Designing a minibinder against a cupin type-2 domain-containing protein

The target is a bacterial cupin type-2 domain-containing protein.

Target sequence: MAVEHWNEAEKGPLTEEAMRRMLEERGYIVNRYIYPPGTYFPPHIHDVDKIDGVLAGRFNLEMGGNTVILEVGDTLVIPKGAVHSANVVGNESVISLDAIRYY

Starting binder sequence: SEEEEKKEVKELAENIKNQVKSYQEKARRKIRRYEREGSEEAKRKVKILRIALILLKIIYALANLVKTLEQVRALQRVFQAVMNIILLL

Predicted starting complex, target first:
């Protein structure tokens, strides 16, 4: 798993608009979601390529036997068909940019 | 403050509605796939997914009616249960 960290020297200040623009430039359709404390996504797959981008909170993600915690400014590619699970860490909500690409 | 709570309730309710739309699409895609398979197990999954679609429609309507953080958080827990059913099928 390759977590990409937001680099302000390269991309400027982190904002929702800046991350959305980066993801859209990569060809993704982006939706914004809020995941409150206690949110859990059981092991599942998607039939599309996906990127999870985190704007707030801490988001634990398990994929391929590896576990990472996505923090503010982090993005992670979730390939089509990859089994993964996720949960919100702690008592702060996660604000996520959920990017999908059909092809 | 009271104004901050109202803003948060509205934001969380809108978030639930957006997620409902996403999971309705996921459920519909799964229904189409299982209908093509046609096995007895696939038929049972279709029945469950159609019930989930009804529950999502109700959750969407309730999201327009919530007024307090307690109400929207309760609705989120109900949505989480339906979402998990759809993801696991």
């Amino acid at each position: 798993m390759a977590v990409e960290h937001w680099n302000e020297a390269e991309k400027g200040p982190l904002t929702e608009e800046a991350m959305r623009r980066m993801l859209e430039e990569r060809g993704y359709i982006v939706n914004r979601y809020i995941y409150p404390p206690g949110t859990y996504f059981p092991p599942h797959i998607h039939d599309v390529d996906k990127i999870d981008g985190v704007l707030a909170g801490r988001f634990n993600l398990e994929m391929g036997g590896n576990t990472v915690i996505l923090e503010v400014g982090d993005t992670l590619v979730i390939p089509k068909g990859a089994v993964h699970s996720a949960n919100v860490v702690g008592n702060e909500s996660v604000i996520s940019l959920d990017a999908i690409r059909y092809y | 403050s009271e104004e901050e709570e109202k803003k948060e309730v509205k934001e969380l309710a809108e978030n639930i509605k957006n997620q409902v739309k996403s999971y309705q699409e996921k459920a519909r895609r799964k229904i189409r796939r299982y209908e093509r398979e046609g096995s007895e197990e696939a038929k049972r999954k279709v029945k469950i997914l159609r019930i989930a679609l009804i529950l999502l429609k109700i959750i969407y309507a309730l999201a327009n009616l919530v007024k307090t953080l307690e109400q929207v958080r309760a609705l989120q827990r109900v949505f989480q249960a339906v979402m998990n059913i759809i993801l696991l099928l």

All structures here, and all judgments of whether a mutation strengthens, weakens or preserves binding, are computed rather than measured.

1. Problem: What does V66P, in a loop of the binder, do to the starting design? Solution: Computed binding goes down sharply, so the starting design remains the reference, the best design so far. Neither valine nor proline keeps in contact with the target. Elsewhere, binder L12 loses target I34, while binder R29 gains target Y102. Proline restricts the backbone and may shift how the helices sit.

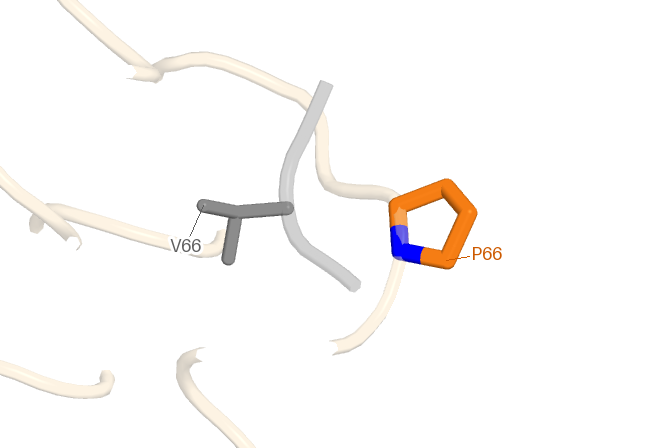
Close-up of V66P, with the old side chain gray and the new one orange; target residues, blue in close-ups, are too distant to appear here. Only one of the repeated predictions is pictured each time, with dashes for its possible hydrogen bonds; a bond that most other predictions lack is treated as absent in the text.

2. Problem: How does the binder fare with S22G in helix 1? Solution: The predicted effect is negative. Serine grazes target Y33, and glycine gives up that contact. Glycine also tends to destabilize helices, which may matter more than so light a touch.

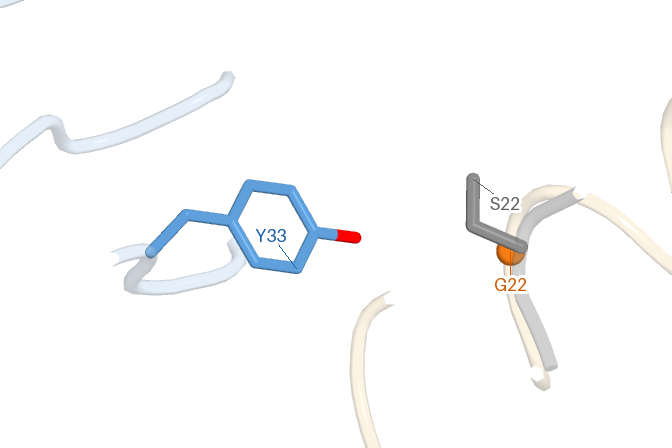
The S22G mutation beside target Y33.

3. Problem: What follows from L87M in helix 3? Solution: This mutation is predicted to be strongly deleterious. Leucine rests against target F41, P42 and H44, whereas the methionine cannot be placed reliably in the model. A branched, less flexible side chain may suit this cluster of rings better.

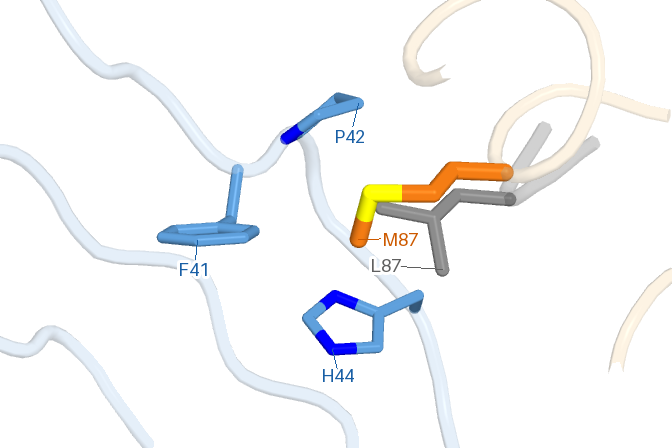
The L87M mutation with target F41, P42 and H44.

4. Problem: What happens when N18Q in helix 1 accompanies L88F in helix 3? Solution: The variant is expected to be a weaker binder. Binder N18 skims target Y33, and Q18 skims both R32 and Y33. Binder L88 leans on target P42, but the bulkier F88 finds no lasting partner. That loss is a plausible cause, although this round cannot separate the mutations.

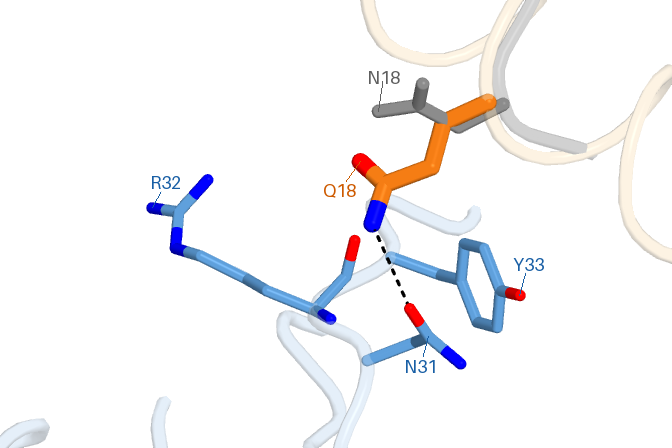
The N18Q mutation with target N31, R32 and Y33.

5. Problem: What is the effect of E11L in helix 1? Solution: Computed binding goes down. Glutamate forms a salt bridge with target R32 and lies against I34; leucine cannot pair with the charge and only brushes I34. Binder L12, K26 and L87 also lose their respective contacts with target I34, H46 and P42. A new hydrogen bond from binder S22 to target Y33 and a salt bridge from binder R33 to target D47 apparently fail to compensate.

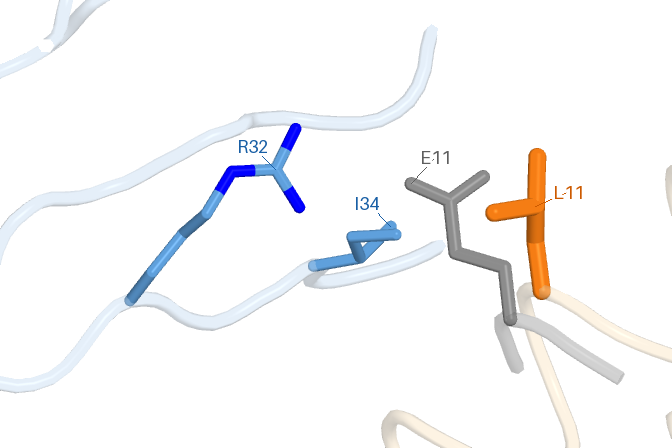
The E11L mutation near target R32 and I34.

6. Problem: How does K26Q, in helix 1, compare with the reference? Solution: It is predicted to be beneficial, and this variant becomes the reference. Lysine donates a hydrogen bond to target H46, while glutamine makes only glancing contact, so the contacts do not explain the gain. Perhaps a neutral side chain is easier to accommodate beside the histidine than a positive one.

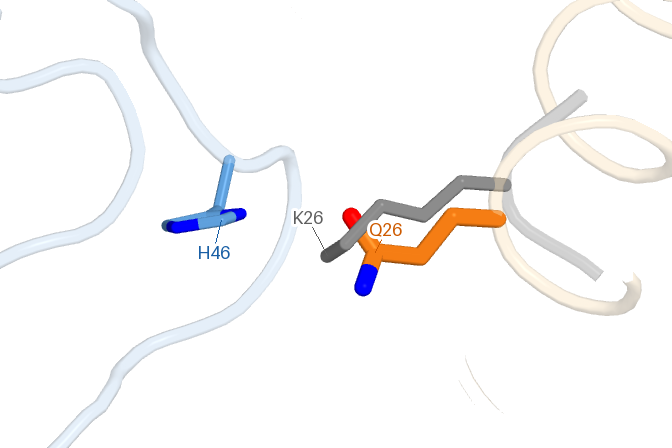
The K26Q mutation beside target H46.

7. Problem: What does N18Y do in helix 1? Solution: The predicted effect is strongly negative. In place of asparagine's light touch on target Y33, tyrosine presses against target N31 and hydrogen-bonds to it. Meanwhile, binder L87 loses target F41. The large ring may nudge the binder out of position despite making contacts of its own.

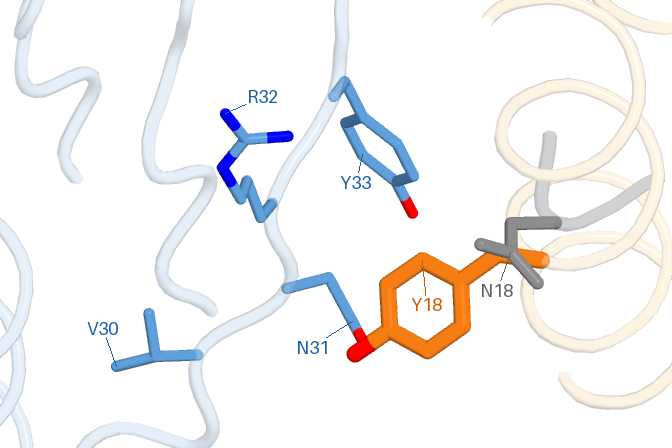
The N18Y mutation with target V30, N31, R32 and Y33.

8. Problem: What does N18Q do by itself? Solution: It is predicted to be neutral and is not kept. Glutamine adds only a faint contact with target R32 to the faint one with Y33. This points to L88F as the liability in round 4, though the reference has since acquired K26Q.

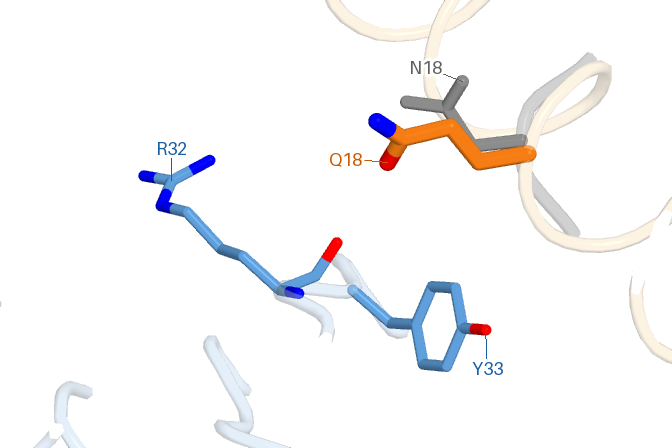
The N18Q mutation near target R32 and Y33.

9. Problem: How does the binder respond to N15S in helix 1? Solution: Computed binding goes up, and N15S joins K26Q in the reference. Like asparagine, serine sits against target I34 and hydrogen-bonds to its backbone. It gives up target Y33, against which binder N18 now settles, while binder E11 eases away from target I34. The shorter side chain may preserve the hydrogen bond while letting the helix fit this strand better.

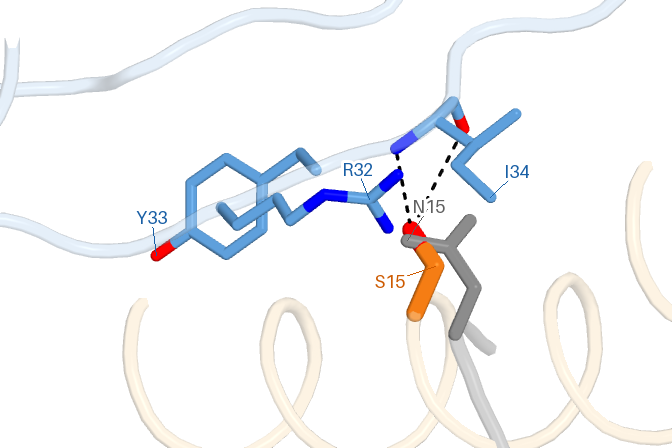
The N15S mutation with target R32, Y33 and I34.

10. Problem: What comes of reversing a charge in helix 1 with R36E? Solution: Computed binding is essentially unchanged, and the reference stands. Neither side chain engages the target consistently, which probably explains the tolerance. Binder L87 loses target F41 here too, so that loss alone is unlikely to account for round 7.

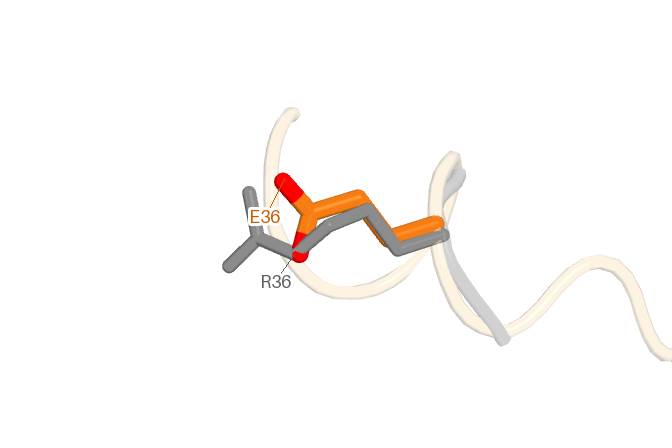
The R36E mutation, with no target residue near enough to draw.

11. Problem: What do E11M and Q19R, both in helix 1, do together? Solution: The result is expected to be a much weaker binder. Methionine lies against target I34, which glutamate only grazes in the reference. Arginine, like the glutamine it replaces, contacts target Y33 and Y35. These contacts leave the drop unexplained. Both mutations make the binder more positive, possibly a drawback near target R32, but neither can be singled out.

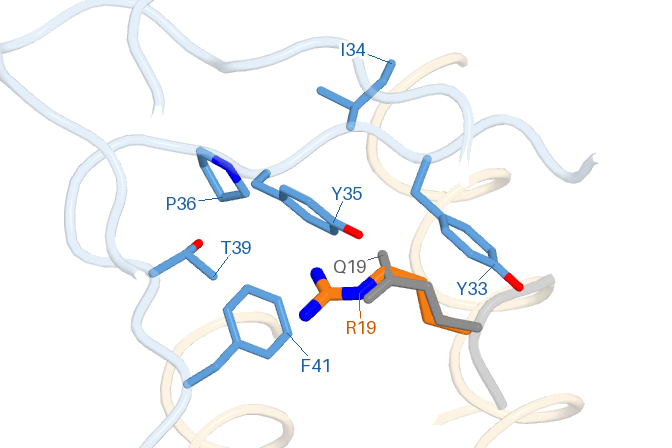
The Q19R mutation among target residues including Y33, I34 and Y35.

12. Problem: What results from pairing R33K in helix 1 with Q76F in helix 3? Solution: The predicted effect is neutral, and neither is carried forward. Binder R33 has a salt bridge to target D47 in the reference, which lysine does not maintain. Phenylalanine keeps glutamine's contact with target P36 and adds T39. Binder Q19 gains a hydrogen bond to the target's I34 backbone, while binder Q80 and L87 lose packing against target Y40 and F41, respectively. Gains and losses may cancel.

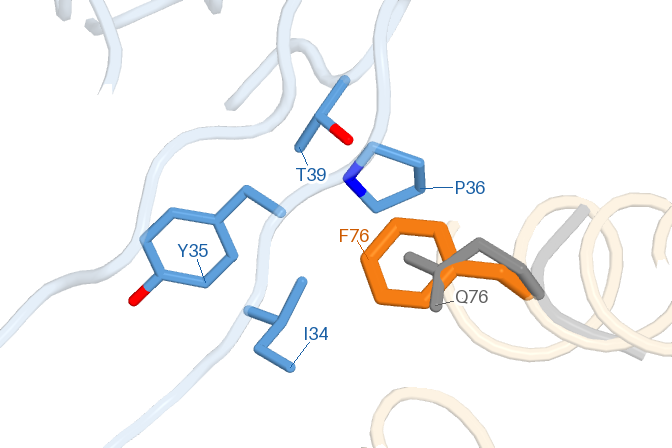
The Q76F mutation with target I34, Y35, P36 and T39.

13. Problem: How does N18D, in helix 1, affect the design? Solution: Computed binding stays about level, so the reference is retained. Aspartate is close to asparagine in size and rests on target Y33 in the same way. The added charge seems to matter little.

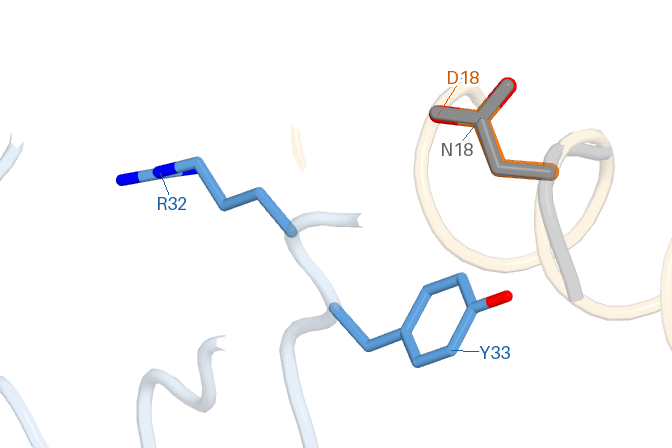
The N18D mutation near target R32 and Y33.

14. Problem: What if N18D comes with Q76Y in helix 3? Solution: The predicted effect is positive, and both mutations enter the reference. Binder D18 stays on target Y33, while Y76 extends glutamine's contact with target P36 to T39. Binder Q19 gains a hydrogen bond to the target's I34 backbone, binder Q80 meets target T39, and binder L87 loses target F41. Since N18D alone is neutral, Q76Y probably supplies the gain, perhaps by laying a broad ring over this loop, though it may need D18. Phenylalanine reaches the same residues in round 12, where the missing hydroxyl or the accompanying R33K could explain the different outcome.

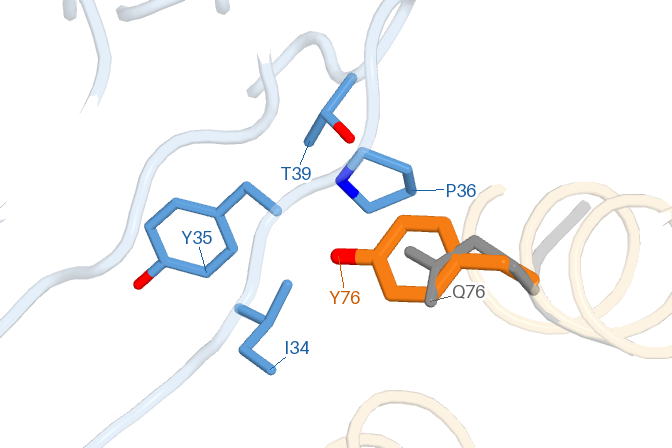
The Q76Y mutation with target I34, Y35, P36 and T39.

15. Problem: What is the consequence of Y23E in helix 1? Solution: It is predicted to be deleterious. Tyrosine lightly touches target F41, and glutamate holds no contact. Binder Q19 also loses target Y35 and its hydrogen bond to the I34 backbone, suggesting that the tyrosine helps position this neighbor one helical turn away.

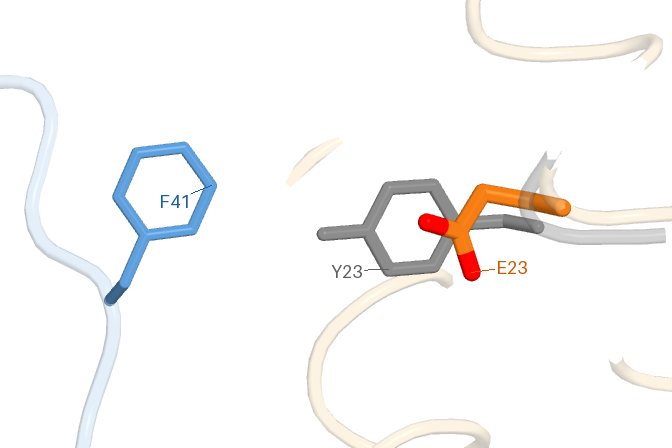
The Y23E mutation beside target F41.

16. Problem: How does the design fare with L87G in helix 3? Solution: Computed binding goes down steeply. Glycine has no side chain to replace leucine against target H44, and binder L88 loses target P42 as well. Lost nonpolar surface and a looser helix end probably both contribute.

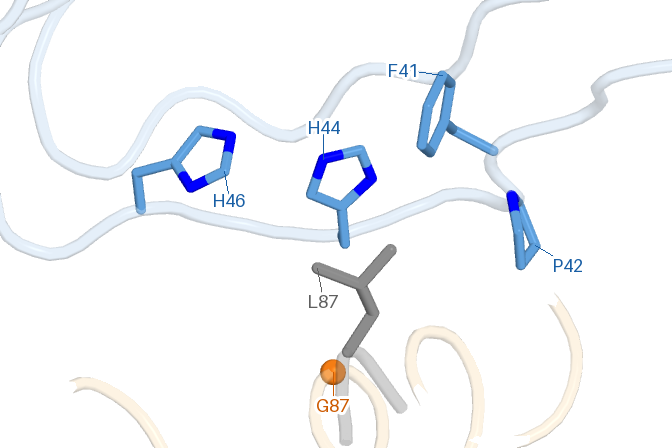
The L87G mutation with target F41, P42, H44 and H46.

The best design overall is the reference from round 14, carrying N15S, N18D, K26Q and Q76Y. It is expected to be a much stronger binder than the starting design, and its interface is modelled with confidence.

Final binder sequence: SEEEEKKEVKELAESIKDQVKSYQEQARRKIRRYEREGSEEAKRKVKILRIALILLKIIYALANLVKTLEQVRALYRVFQAVMNIILLL

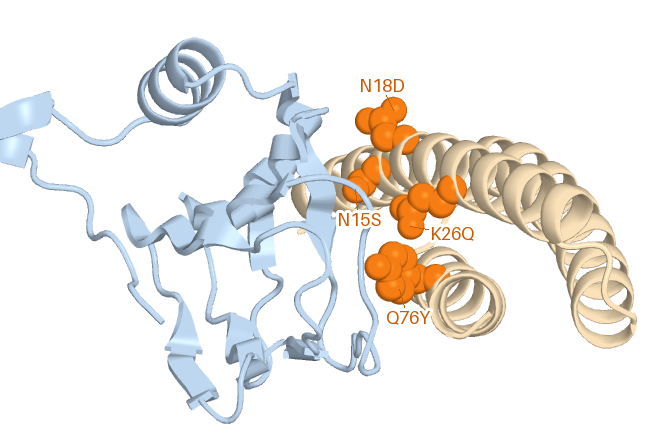
The whole final complex, with the target pale blue, the binder pale orange and the side chains that differ from the start as orange spheres.

Along the target's Y33 to Y35 strand, the predictions favor a mix of packing and backbone hydrogen bonds. Binder L12 covers target I34 and P36, while small, polar S15 and neutral Q19 both bond to the target's I34 backbone. Binder position 18 accepts asparagine, aspartate or glutamine beside target Y33. Farther along helix 1, glutamine is preferred to lysine at 26, and positively charged R29 pairs with target D47.

Against the target loop from P36 to H44, the predictions favor a binder with tyrosine at 76, glutamine at 80 to bond with the target's Y40 backbone, and leucines at 87 and 88 to meet target H44 and P42. Binder M83 and N84 contact target F41 and P42, though no alternatives are tested there.

In the binder, the predictions argue against proline at 66, glycine at 22, methionine or glycine at 87, tyrosine at 18, leucine at 11 and glutamate at 23. They also disfavor E11M combined with Q19R, and probably phenylalanine at 88.